Q: The target is a bacterial acylphosphatase, with this sequence: MTFLTRHLSIHGRVQGVGFRWALSAEAKALGLRGWVRNRNDGSVEALVLGPPEAVEALTAWAHHGPSTAIVARVVSRDEPTSEDHESLTGFRQVPTF

The starting design is an 83-residue minibinder: MSVEEEIREYLAKYGIKPEIKKIFKGKSLSLPIKFYNPKNGRPEVVSYPYRSRRPLSKKEQDEWIEEKEKEALEMIKEIMEEN

Structure prediction before any mutation:
């Protein structure tokens, strides 16, 4: 079984619009592990780990987000899976960084 | 030289040939730029989704594309020069 680890940086009108809650719900529905947080630059940052199909589905969802959001840019990067990533359980919202 | 050519020339310095797509579908526009980053051996994608309230003219589409290509060039430089 192959897991994919992907980092997403999501820019636009994405804070204060329920983006993190909606992304977390979508990730949980897809069976993904990882986290989502706000960044001080106004972006939403997520790390997602799971089957490639689920990671792609979440990535596609992140291009539009909840109806209240306006996504202007998505930067994604696949990352090597590390011991820290493999220890992740569930999907969580984490503190702003 | 066009901004698209500037992106290709910048990445060519690293031996990278990006996949640049200009997608227009009704009121939706998108400019995904995909490339393999040799520093991590993994695909990177910088993508600009956009949905207008009304269909854009050809001129407006071209202006939007050029604006986003300029933004993408700066983002790609940050990606390549920092990590």

How does it sit on the target?

A: All the structures and outcomes here are computed predictions, not measurements. The binder's third strand runs alongside a target strand, with backbone hydrogen bonds from binder P43, V45 and S47 to target D78, S76 and V74, respectively. S47 also hydrogen bonds to H63 in a target helix.

Along that binder strand, R42 and P43 rest against the target's D78, E44 against its R77, V46 against its R73 and V75, Y48 against its R73, and P49 against its H63 and V71. M75, from the binder's second helix, also reaches target R73 and V75.

Q: With that as the working design, what does the binder change S47I do?

A: The candidate ranks far lower. Serine makes hydrogen bonds with target H63 and V74, whereas the isoleucine version cannot be placed reliably. Losing a hydroxyl beside the polar histidine may be the cost.

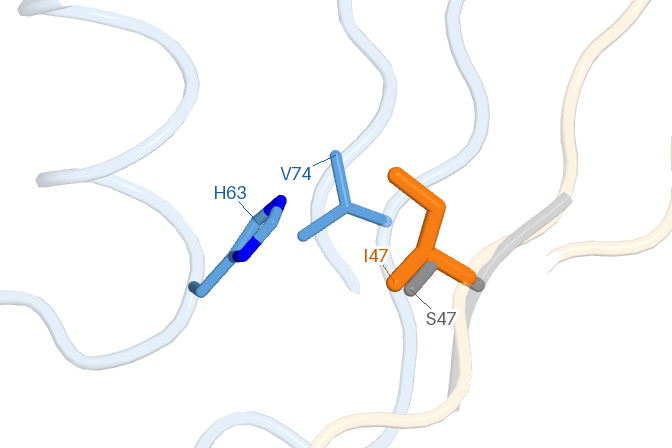
S47I beside target H63 and V74, with the old side chain in gray, the new one in orange and target residues in blue. The close-ups each come from a single predicted structure, whose polar contacts are dashed; a bond that most other predictions lack is treated as absent in the text.

Q: What about E44H together with Y48D?

A: The pair comes out far behind in the prediction, with no dependable binding arrangement. Binder E44 and Y48 originally lie against target R77 and R73. Removing a negative charge near one arginine or an aromatic ring from the other could hurt, but the effects cannot be separated.

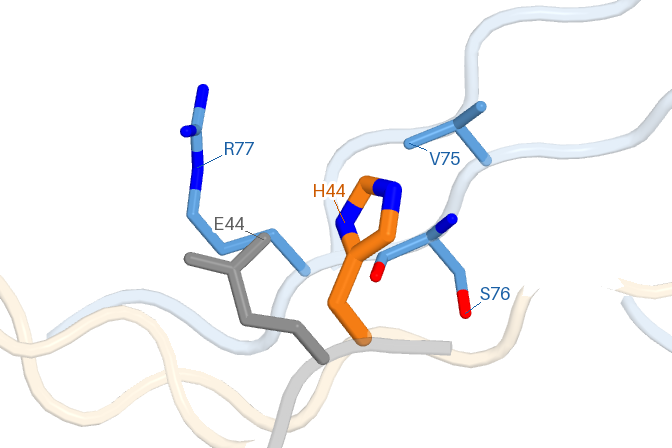
E44H near target V75, S76 and R77, with the candidate laid onto the working design's pose.

Q: How does P49A fare?

A: The calculation strongly disfavors it. Proline touches target H63 and V71, and with alanine the binder's placement becomes uncertain. Alanine offers less surface and lacks the ring that restrains the backbone, and either could matter.

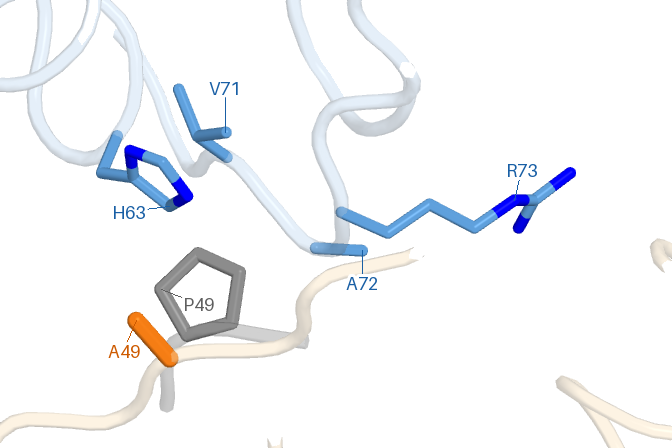
P49A with target H63, V71, A72 and R73.

Q: And R42N with Y48F?

A: This candidate ranks lower. Binder N42 keeps arginine's contact with target D78 and adds a hydrogen bond to its backbone, while F48 lies against target R73 as tyrosine does. These contacts do not explain the drop, and neither change can be singled out.

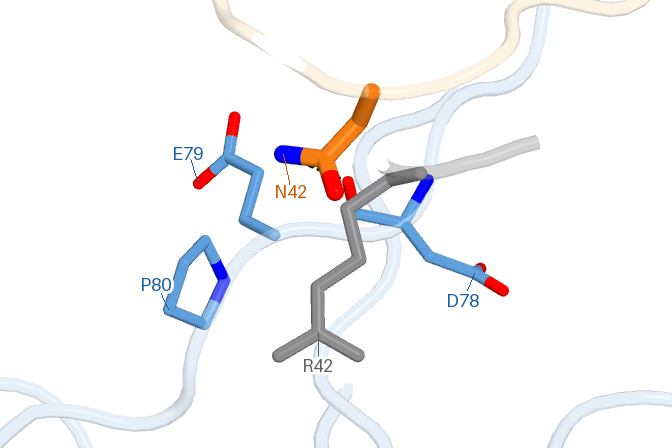
R42N with target D78, E79 and P80.

Q: What happens with V46K and P49L together?

A: They fall far behind in the prediction, which gives no trustworthy complex. Binder V46 normally meets target R73 and V75, so lysine may bring a positive charge too near the arginine. Leucine also removes the proline ring beside target H63 and V71. Either could be responsible.

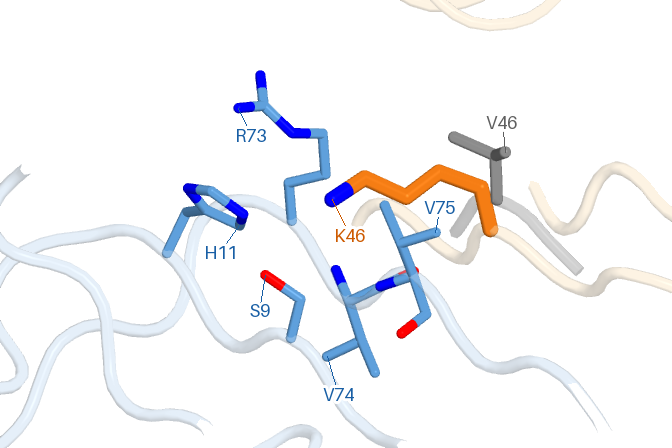
V46K near target S9, H11, R73, V74 and V75, with the candidate overlaid on the working design's pose.

Q: What does P49W give?

A: It ranks far lower. Proline's fit against target H63 and V71 gives way to an uncertain placement. Tryptophan has plenty of nonpolar surface, so this position seems to need something more specific.

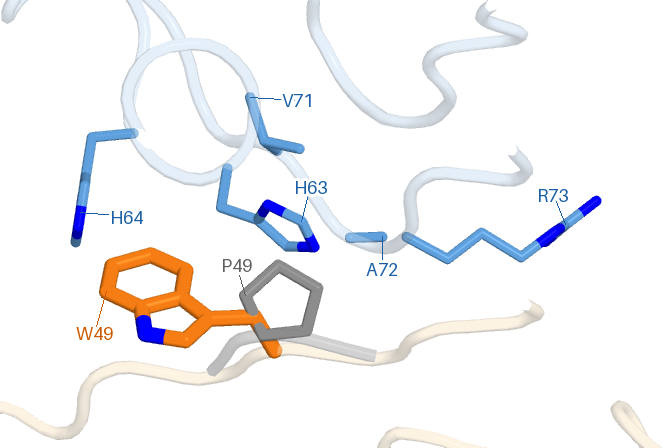
P49W with target H63, H64, V71, A72 and R73.

Q: And P49T?

A: It is heavily disfavored by the calculation. Threonine keeps the contacts with target H63 and V71, and adds both contact and a backbone hydrogen bond with target A72. However, binder V46 and M75 lose touch with target R73. Proline may hold the strand in a shape that suits the wider interface.

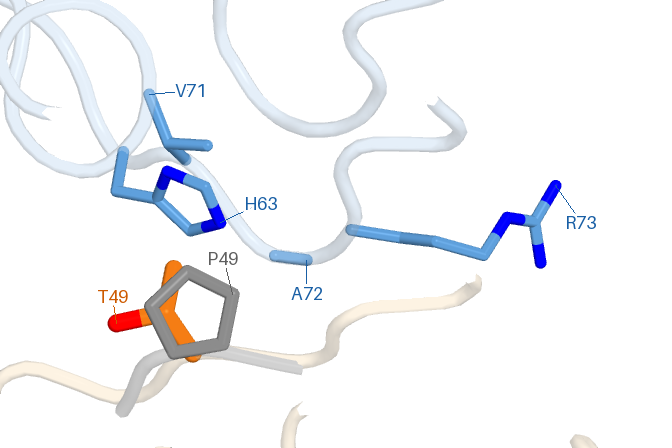
P49T with target H63, V71, A72 and R73.

Q: How does S47Y compare?

A: It comes out ahead in the prediction and becomes the working design. Tyrosine keeps the backbone bond to target V74 and leans against target H63 in place of serine's hydrogen bond. Binder R42 gains contact with target E79, while binder P49 leaves H63. An aromatic ring plausibly gives the histidine a broader surface to rest on.

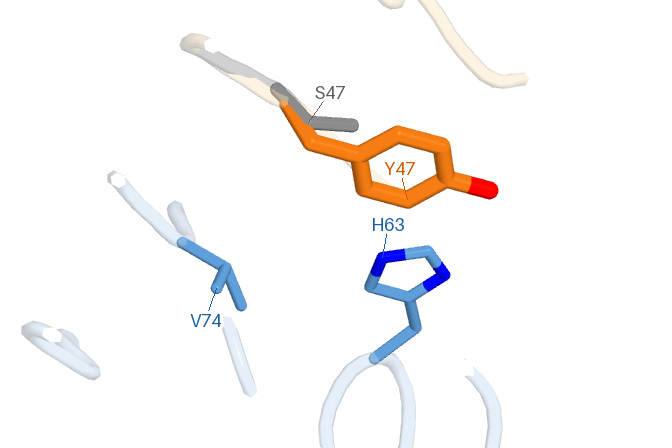
S47Y with target H63 and V74.

Q: Starting from that design, what do R42V and V45H do?

A: Together they rank far lower, and the binder has no reliable position. Beforehand, its R42 lies along target D78, E79 and P80, and its V45 pairs with the backbone of target S76. Losing a positive charge near acidic residues could matter, as could replacing a good strand former at 45.

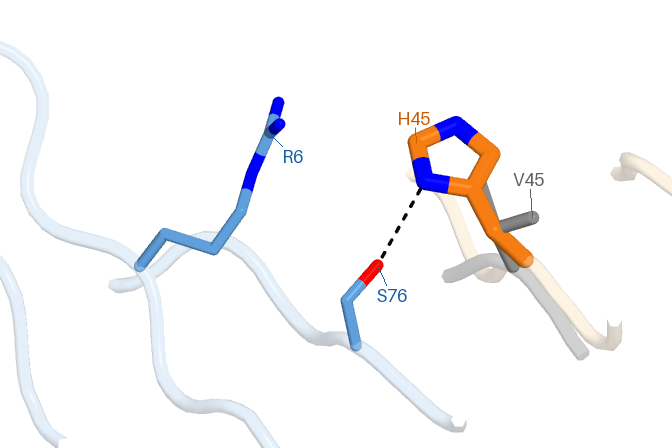
V45H with target R6 and S76.

Q: What about K17T?

A: The calculation disfavors it by a wide margin. Neither lysine nor threonine at this binder loop position touches the target consistently, so the contacts leave the result unexplained.

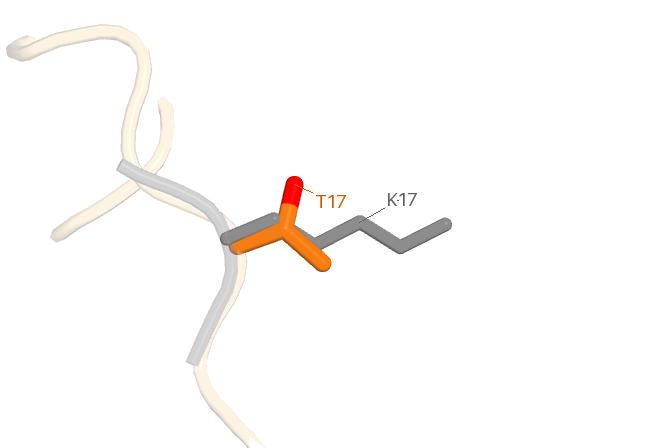
K17T, with no target residue close enough to be drawn.

Q: And R53G?

A: That candidate lands far behind in the prediction. This binder loop residue makes no lasting target contact before or after, yet the binder shifts and its R42 loses target D78 and E79. Glycine's flexibility may loosen the loop and disturb the interface indirectly.

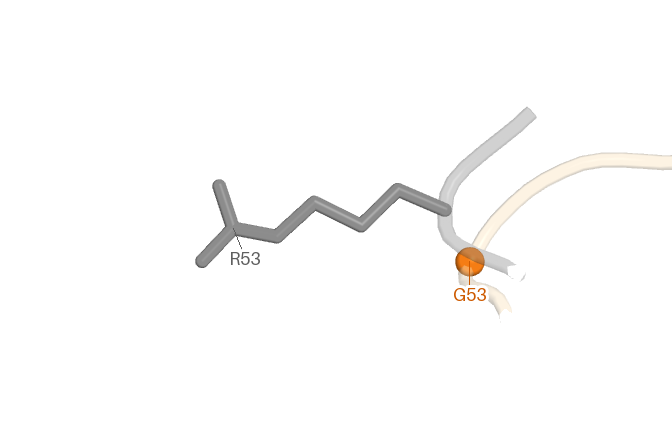
R53G, with no target residue near enough to show.

Q: How does V46K do alone?

A: It ranks far lower. Valine's contacts with target R73 and V75 are replaced by an uncertain docking, this time with binder P49 intact. A long, positive side chain probably suits neither the arginine's charge nor the target valine's nonpolar surface.

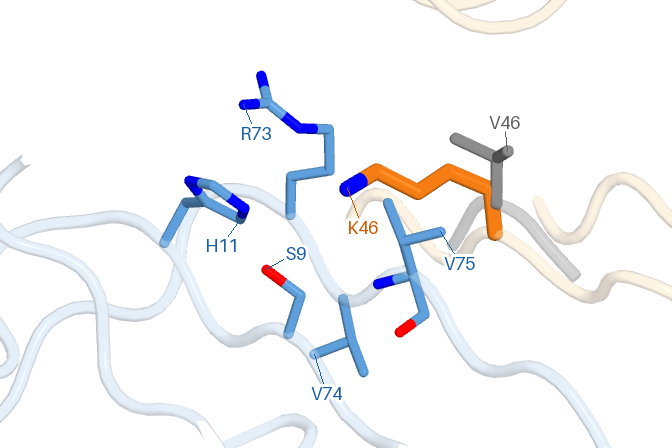
V46K near target S9, H11, R73, V74 and V75, with the candidate superimposed on the working design's pose.

Q: What is the outcome of Y47T?

A: It ranks about level, so the working design keeps Y47. Threonine preserves the contact with target H63 and the backbone bond to target V74. Binder P49 regains H63, while binder R42 loses target D78 and E79.

An aromatic ring therefore seems optional. Serine, tyrosine and threonine all have a hydroxyl that isoleucine lacks, which suggests that some polarity helps, although only serine shows a hydrogen bond to H63.

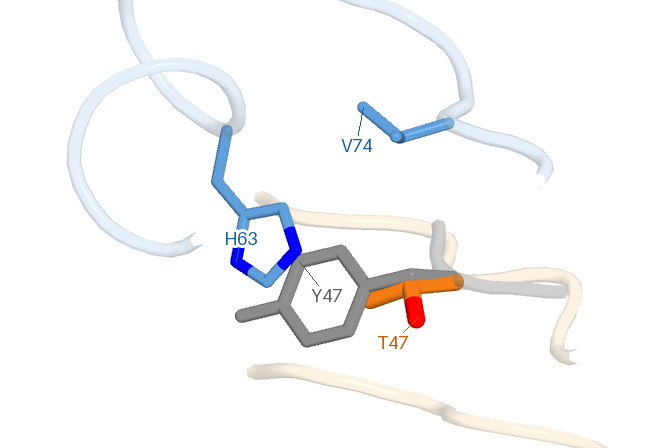
Y47T with target H63 and V74.

Q: What does P49W do with Y47 in place?

A: It again comes out far behind in the prediction. Here proline touches target V71 and A72, and the tryptophan version finds no convincing fit. The preference for proline appears to hold with either serine or tyrosine at binder position 47.

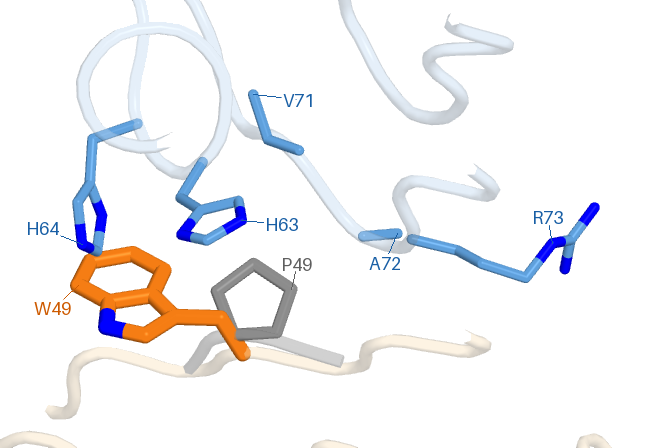
P49W near target H63, H64, V71, A72 and R73, with the candidate laid onto the working design's pose.

Q: How about P38K with V45T?

A: The calculation favors this candidate, and both changes enter the working design. Binder position 38, in a loop, has no persistent target contact either way, and T45 keeps valine's backbone bond to target S76. Binder R42 gains target R77 and loses D78. Threonine retains a branched, strand-friendly shape while adding polarity, but the contacts do not clearly explain the gain, and neither change can take sole credit.

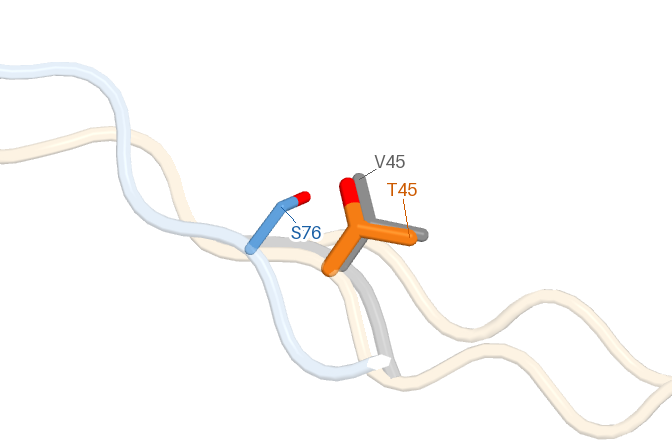
V45T with target S76.

Q: And E44F?

A: It ranks far lower. Phenylalanine still touches target R77 but cannot form glutamate's salt bridge, and the bridge from binder E82 to the same arginine disappears too. This suggests that R77 needs an opposite charge more than mere contact.

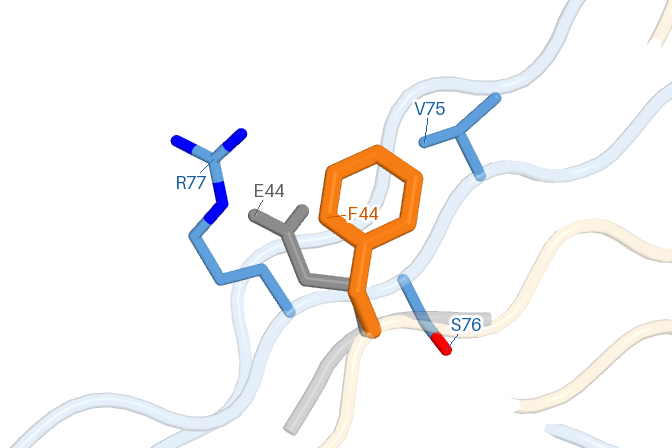
E44F with target V75, S76 and R77.

Q: Which design is best overall?

A: The one carrying P38K, V45T and S47Y, which ranks far higher than the start and has a confidently predicted interface. Its sequence is: MSVEEEIREYLAKYGIKPEIKKIFKGKSLSLPIKFYNKKNGRPETVYYPYRSRRPLSKKEQDEWIEEKEKEALEMIKEIMEEN

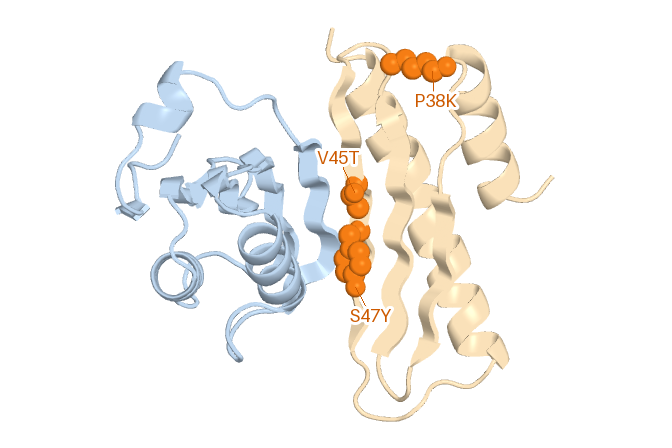
The whole final complex, with the target in pale blue, the binder in pale orange and side chains that differ from the start as orange spheres.

Q: What does this target want from a binder?

A: The predictions favor a strand whose positions 43, 45 and 47 pair with the backbone of target D78, S76 and V74. On the binder, they favor glutamate at 44 facing target R77, with E82 alongside; compact, nonpolar valine at 46 near target R73; tyrosine or threonine at 47 against target H63; and proline at 49 by target V71. Binder Y48 and M75 also cover target R73, and R42 reaches target R77 and P80, though none of the three is changed alone. Threonine at 45 is favored in company with lysine at 38.

The calculations argue against lysine at 46, isoleucine at 47, phenylalanine at 44 and every replacement tried for P49. They also favor keeping the binder's loop residues K17 and R53, even though neither holds a regular contact with the target.